# Fitting a minibinder to a MarR-family regulator

The binder covers a mostly helical surface of a MarR-family transcriptional regulator from Planctomycetota. Acidic side chains lie on one part of this surface and basic ones on another, with nonpolar groups and short loops among them.

The target sequence, which may be a single domain of the protein: MTPKDQLPMALRAAYLGLHRRSEACFAQHGVTADQLVLLATLSHGEALTQRELAQRMPSDPNTVRAMLVLLEEQGLVEREAHPTDARARMVALSPAGKRMFRKLHRAGEPIRVRMLEALGPRNTALLVKLLGRVAESLAPAAVAESLKSAPRTSTKRSKSNSSP

The starting binder, 87 residues long: SELVSRLANALKAALSLYSDAEGEDAEKLYEYLREMLEIAERAEGGDEEAAREAMRRAREVFERAKREVGGNPEFEFTFRGLARFFQ

The two are predicted to dock like this:
């Protein structure tokens, strides 16, 4: 079997391993792995529209809307008026959300350390770069334009992330 | 019920958020959050009547917490979020 044929299965195996450990880690805190990704996307400090948030995660807009309802109930995000469009709503981390993200990020450290130890620092940096190239290559044209202008995560919504 | 399960998750998040907070207000908040979580967890998997009773009892604890420590700005967003369950 060639590397071309092996790559999709290797990505799937690595992702599912990460997802399973992340779910186990964050459930204790009342947060799913995908909700953590949402918090992480907002952790850069700027407010985003729901559309921008869905593009950057990335995730389906309806899934993002549902997660935001839950995160608002937890006090972790807040809605803000868009500075120039009264119908657009911005989303940002609340002060509680910023504190929670720091705690969740710390809680996930053993998972990140395990991956770093398996790869070493050089291979980790290379893999991140190469995965970014794959994600950009496979993105739809509209999403590909968005990816060129901002940092991002590489892949799909929480429903596709759930283990069958 | 779904509402009781969502409340329980929100309470777990709040307990995690303040698990290492210091001070009398934080200790009081933590105790109130634990009390509400116990109420919600006991009603998970119960019928609609159990869920309504749990929400009523949790609301009573929430209102006591709000009166006692709700003026503390550190807890503002947690109280705002939890209030959504008791409209």
């Amino acid at each position: 079997m060639t590397p071309k044929d092996q790559l999709p299965m290797a990505l799937r195996a690595a992702y599912l391993g990460l997802h399973r450990r992340s779910e186990a880690c964050f459930a204790q805190h009342g947060v799913t792995a995908d909700q953590l990704v949402l918090l992480a996307t907002l952790s850069h400090g700027e407010a985003l529209t729901q559309r921008e948030l869905a593009q950057r995660m990335p995730s389906d807009p309806n899934t993002v809307r549902a997660m935001l309802v839950l995160l608002e109930e937890q006090g972790l995000v807040e809605r803000e008026a868009h500075p120039t469009d009264a119908r657009a709503r911005m989303v940002a981390l609340s002060p509680a959300g910023k504190r929670m993200f720091r705690k969740l990020h710390r809680a996930g450290e053993p998972i990140r350390v395990r991956m770093l130890e398996a790869l070493g620092p050089r291979n980790t940096a290379l893999l991140v770069k190469l995965l970014g190239r794959v994600a950009e290559s496979l993105a739809p044209a509209a999403v590909a334009e968005s990816l060129k202008s901002a940092p991002r995560t590489s892949t799909k919504r929480s429903k596709s992330n759930s283990s069958p | 019920s779904e509402l009781v399960s969502r409340l329980a998750n929100a309470l777990k998040a709040a307990l995690s958020l303040y698990s290492d907070a210091e001070g009398e207000d934080a200790e009081k908040l933590y105790e109130y959050l634990r009390e509400m979580l116990e109420i919600a967890e006991r009603a998970e998997g119960g019928d609609e009547e159990a869920a309504r009773e749990a929400m009523r009892r949790a609301r009573e604890v929430f209102e006591r917490a709000k009166r006692e420590v709700g003026g503390n700005p550190e807890f503002e967003f947690t109280f705002r979020g939890l209030a959504r369950f008791f409209q």

The binder's first helix and the following loop reach from target Leu70 and Glu73, past His29, to Arg99, Met100 and Lys103. Its fourth helix meets target Glu72, Glu73, Glu78, Ser94 and Pro95.

All structures and binding effects here come from computation, not from experiment. Each trial makes a pair of binder mutations in the running best, initially the starting design.

## Trial 1: N9F and G81E

Binder Asn9 grazes target Gly30 and Gln74, while binder Gly81 grazes Glu72, Glu73 and Gly75. For this binder, the pair is predicted to hinder binding greatly. No reliable pose emerges. Phenylalanine may crowd the target's loop, and glutamate may be repelled by its acidic neighbors.

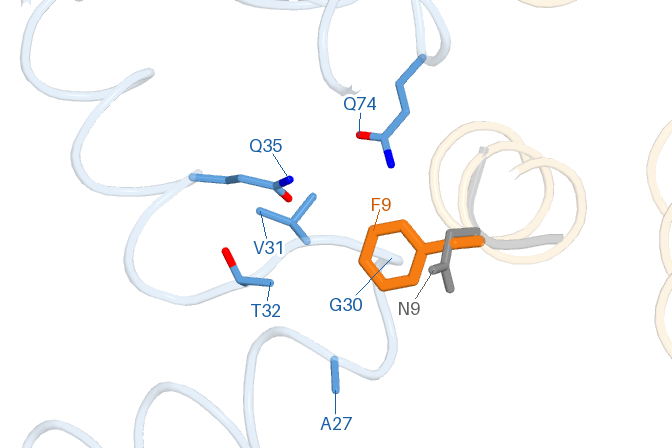
N9F laid onto the earlier pose near target Gly30 and Gln74, with the old side chain gray, the new one orange and target residues blue. Throughout, dashed lines are the polar contacts of just the one model drawn; the text goes by what most predictions agree on, which may be fewer bonds.

## Trial 2: A21D and G81P

Binder Ala21, in the loop, only brushes target Arg99, and Gly81 sits loosely by Glu72, Glu73 and Gly75. The prediction: a worse binder. Asp21 forms a salt bridge with Arg99 and Pro81 packs against Gln74 and Gly75, but binder Ala10 and Ala13 lose Gln74, and Phe77 loses Glu78. Proline may distort the fourth helix.

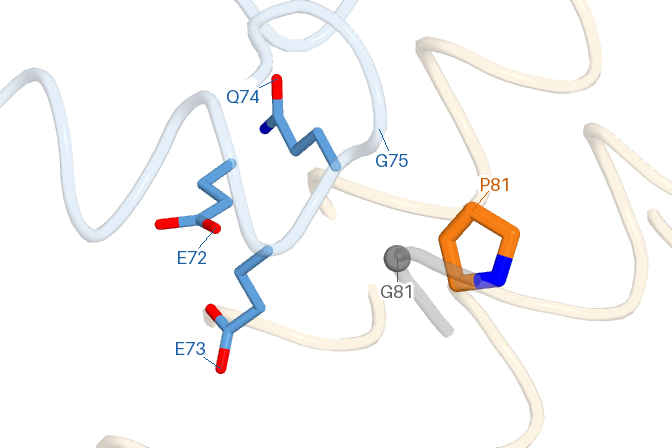
G81P beside target Glu72, Glu73, Gln74 and Gly75.

## Trial 3: R6F and L17Q

Binder Arg6 rests on target Leu70 and forms a salt bridge with Glu73. Binder Leu17 packs against Ala96, Arg99 and Met100, with a backbone hydrogen bond to Arg99. Of the two designs, the running best is the better predicted binder by far. The variant has no dependable pose, perhaps because it gives up both a charge pair and a nonpolar contact.

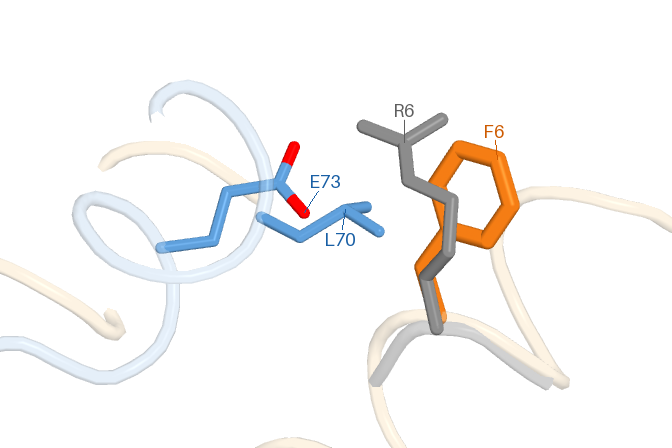
R6F laid onto the earlier pose near target Leu70 and Glu73.

## Trial 4: S16D and L17D

Binder Ser16 packs against and hydrogen-bonds to target His29, and has a backbone hydrogen bond to Lys103. Leu17 lies on Ala96, Arg99 and Met100. These mutations are expected to hinder binding severely. The binder cannot be placed with confidence. Despite the positive charges nearby, burying carboxylates beside Met100 probably costs too much in lost hydration.

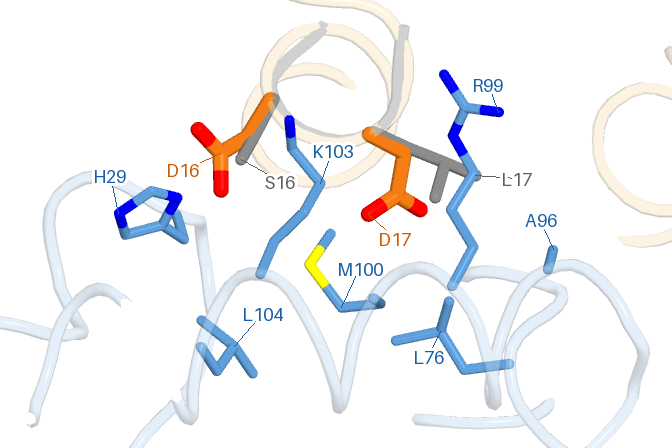
L17D and S16D laid onto the earlier pose near target His29, Arg99, Met100 and Lys103.

## Trial 5: A8M and A21D

Binder Ala8 has no lasting target contact, and Ala21 brushes target Arg99. The computed result: a better binder, and the new running best. Met8 stays off the interface, Asp21 pairs with Arg99, and binder Asn9 now packs against Gly30. The salt bridge is a plausible benefit, but it also appears in trial 2, and neither trial isolates it.

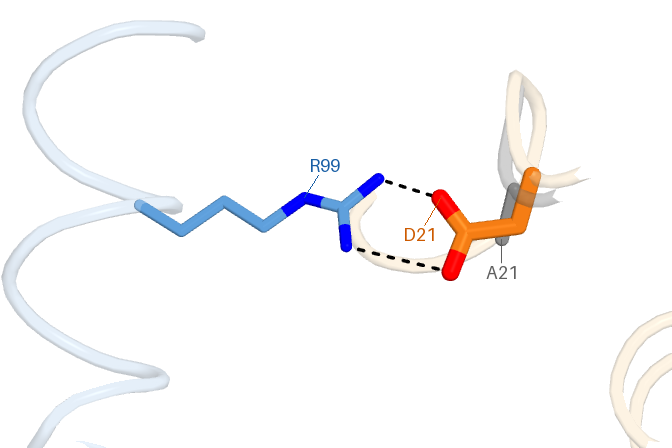
A21D beside target Arg99.

## Trial 6: S16V and L17F

Binder Ser16 bonds to target His29 and Lys103, and Leu17 lies on Ala96, Arg99 and Met100. Between running best and variant, the prediction strongly favors the running best. No trustworthy pose is found. Valine cannot replace the hydroxyl's hydrogen bond, and a rigid ring may not fit leucine's space.

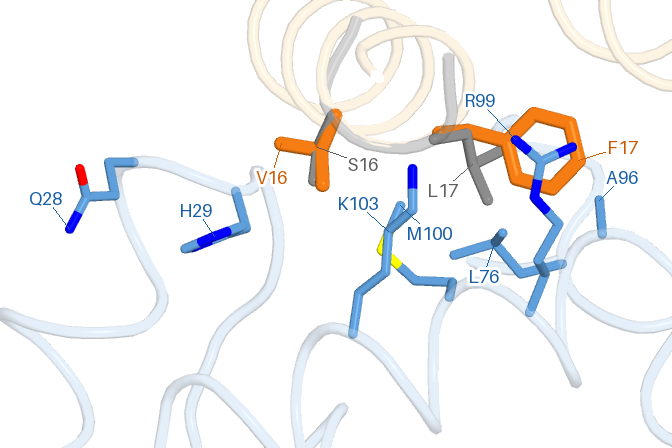
L17F and S16V near target His29, Ala96, Arg99 and Met100.

## Trial 7: F77M and R84G

Binder Phe77 packs against target Glu78, Ser94 and Pro95. Binder Arg84 lies along Glu72 and Glu73, forming a salt bridge with Glu72. Here the pair is predicted to hinder binding badly. Met77 merely skims the surface, Gly84 makes no stable contact, and Ser16 loses its bond to Lys103. The fourth helix seems to lose its grip at both positions.

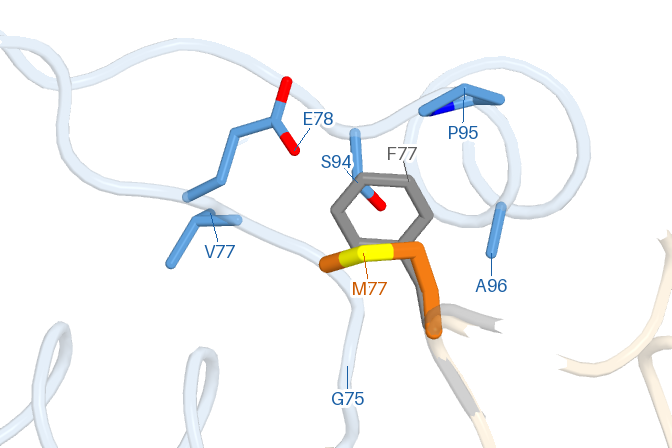
F77M near target Gly75, Glu78, Ser94 and Pro95.

## Trial 8: R6Q and F77Y

Binder Arg6 meets target Leu70 and Glu73, and Phe77 covers Glu78, Ser94 and Pro95. The modelled outcome: a much worse binder. Tyr77 keeps the packing, adds Gly75 and hydrogen-bonds to Glu78. Gln6 keeps Leu70 but loses the salt bridge, and Ser16 loses its bond to Lys103. Those losses may outweigh the additions, although tyrosine could itself be unfavorable.

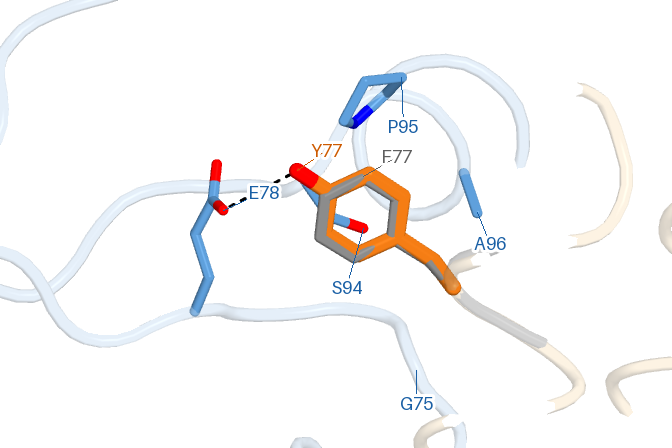
F77Y near target Gly75, Glu78, Ser94 and Pro95.

## Trial 9: Y18R and D21H

Binder Tyr18 lightly touches target Arg99, with which binder Asp21 forms a salt bridge. Of the two designs, the running best is expected to bind far better. The variant finds no convincing pose. Removing a negative charge and adding a positive one beside Arg99 plausibly turns attraction into repulsion.

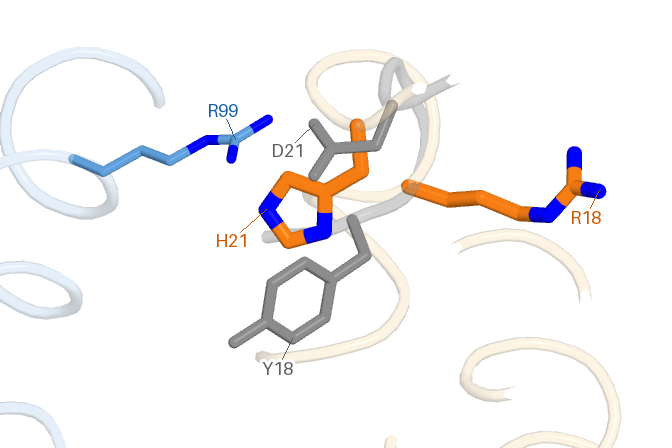
D21H and Y18R laid onto the earlier pose near target Arg99.

## Trial 10: N9H and F77L

Binder Asn9 rests on target Gly30, and Phe77 on Glu78, Ser94 and Pro95. For this binder, the changes greatly hinder predicted binding. The pose becomes uncertain. Histidine may be too bulky against the loop, while leucine lacks the flat face that an aromatic ring offers a proline.

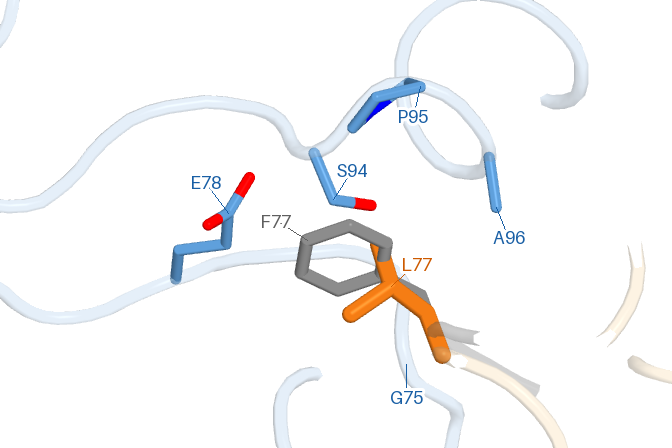
F77L near target Glu78, Ser94 and Pro95.

## Trial 11: L17I and R84K

Binder Leu17 packs against target Ala96, Arg99 and Met100, and Arg84 against Glu72 and Glu73. The prediction: a better binder, which becomes the running best. Ile17 keeps leucine's contacts, Lys84 keeps the packing without the Glu72 salt bridge, and Ser16 gains Met100. A subtly better fit is possible, but the contacts do not clearly explain the gain.

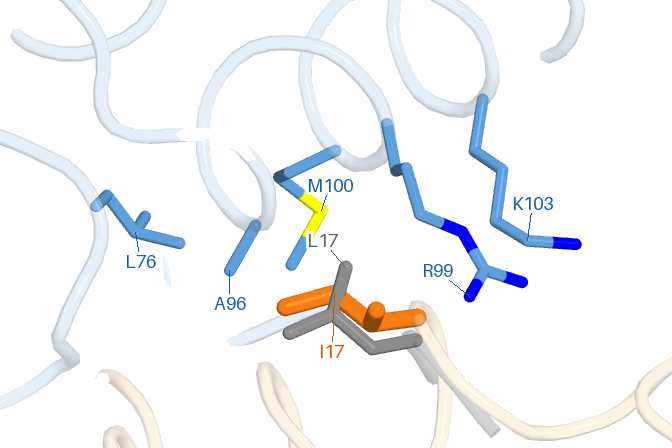
L17I near target Ala96, Arg99 and Met100.

## Trial 12: K12R and S16A

Binder Lys12 leans on target Gly30, while Ser16 contacts His29, Met100 and Lys103. Of running best and variant, the better computed binder is the running best. Arg12 only skims the stretch from Ala27 to Gly30. Ala16 retains packing on His29 but loses both hydrogen bonds and Met100. A looser fit at either position could be responsible.

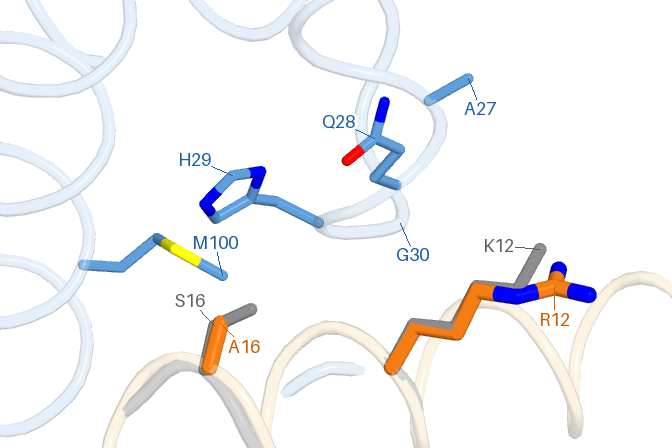
S16A and K12R near target Ala27, Gln28, His29, Gly30 and Met100.

## Trial 13: S16R and K84R

Binder Ser16 contacts target His29, Met100 and Lys103, and Lys84 lies along Glu72 and Glu73. This pair is modelled to hinder binding sharply. Arg84 restores the Glu72 salt bridge, but Arg16 keeps only packing on His29. It may be unable to settle against Met100 with the like charge of Lys103 nearby.

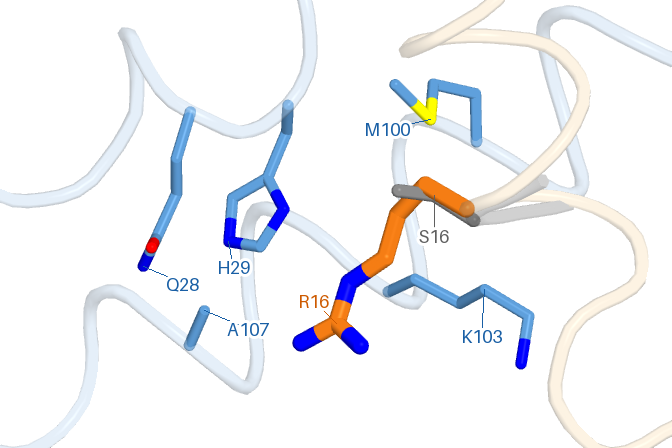
S16R near target His29, Met100 and Lys103.

## Trial 14: R6K and A13R

Binder Arg6 meets target Leu70 and Glu73. Binder Ala13 packs against Gln74 and shares a backbone-to-backbone hydrogen bond with His29. The expected result: a far worse binder. No pose is credible. Lysine preserves the charge, so crowding by Arg13 where the backbones meet is a likely suspect, though arginine's shape at position 6 may also matter.

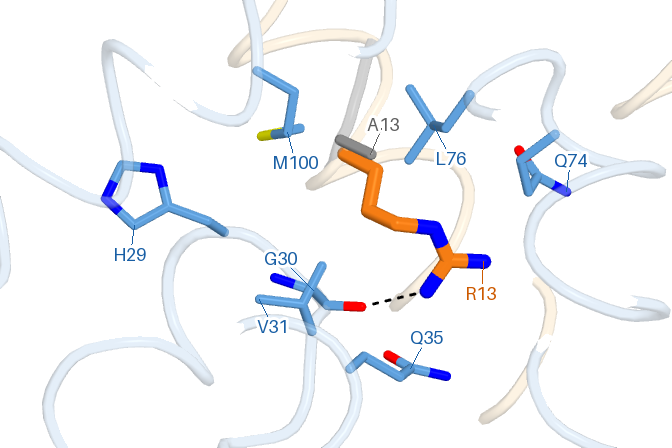
A13R near target His29, Gly30, Gln74 and Leu76.

## Trial 15: K12E and D20S

Binder Lys12 leans on target Gly30, and binder Asp20 forms a salt bridge with Lys103. The running best is predicted to be much the better binder of the two. The variant has no well-defined pose. Serine cannot supply the charge that pairs with Lys103, while the effect of Glu12 is unclear.

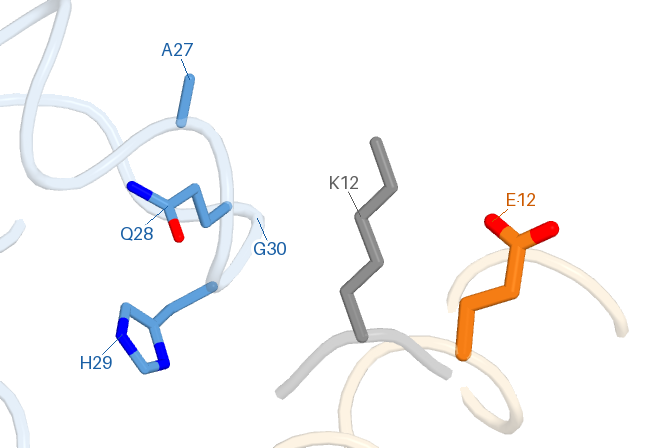
K12E near target Ala27, Gln28, His29 and Gly30.

## Trial 16: S16F and K66L

Binder Ser16 contacts target His29, Met100 and Lys103, while Lys66, in the third helix, makes no consistent target contact. For this binder, the pair is predicted to help binding, and it is carried forward.

Phe16 packs against His29, Met100, Lys103 and Leu104, keeping the backbone bond to Lys103 but not the hydrogen bond to His29. Binder Lys12 loses Gly30, and Ile17 loses Ala96. Broader nonpolar packing probably repays these losses, though Leu66, still off the interface, could contribute indirectly.

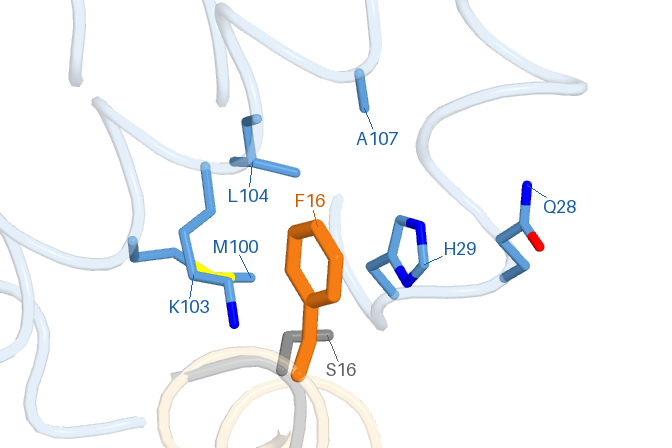
S16F near target His29, Met100, Lys103 and Leu104.

## The final design

The overall best comes from trial 16 and carries A8M, S16F, L17I, A21D, K66L and R84K. It is predicted to bind far better than the start, with a confidently modelled interface.

Its sequence: SELVSRLMNALKAALFIYSDDEGEDAEKLYEYLREMLEIAERAEGGDEEAAREAMRRAREVFERALREVGGNPEFEFTFRGLAKFFQ

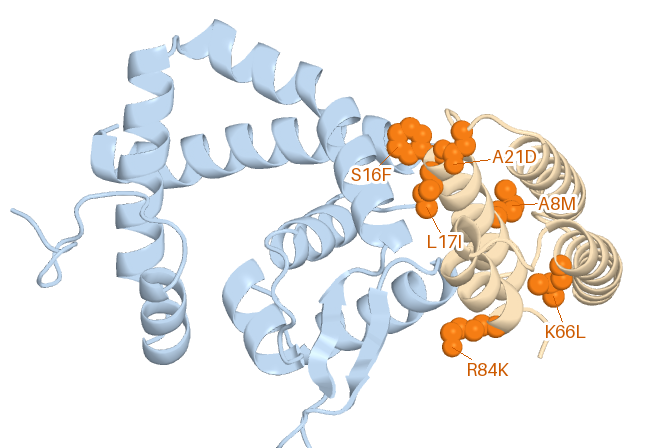
The whole final complex, with the target pale blue, the binder pale orange and side chains that differ from the start as orange spheres.

## What this target wants from a binder

Because mutations come in pairs, preferences at single positions are inferences. The predictions favor a nonpolar center: binder Phe16 against target His29, Met100, Lys103 and Leu104, with aliphatic Ile17 against Arg99 and Met100. Small Ala13 and modest Asn9 suit the close approach to the target's His29 and Gly30.

Around this center, they favor complementary charges. Binder Asp20 and Asp21 pair with target Lys103 and Arg99, Arg6 pairs with Glu73, and Lys84 lies along Glu72 and Glu73 without needing a salt bridge. On the fourth helix, they also favor keeping Phe77 against target Glu78, Ser94 and Pro95, and glycine at 81.

The predictions argue against charge at binder position 16, polar or aromatic residues at 17, added bulk at 9 or 13, and positive charge beside target Arg99. They also discourage replacing binder Arg6 or Phe77, even with similar side chains, or removing the loop's aspartates.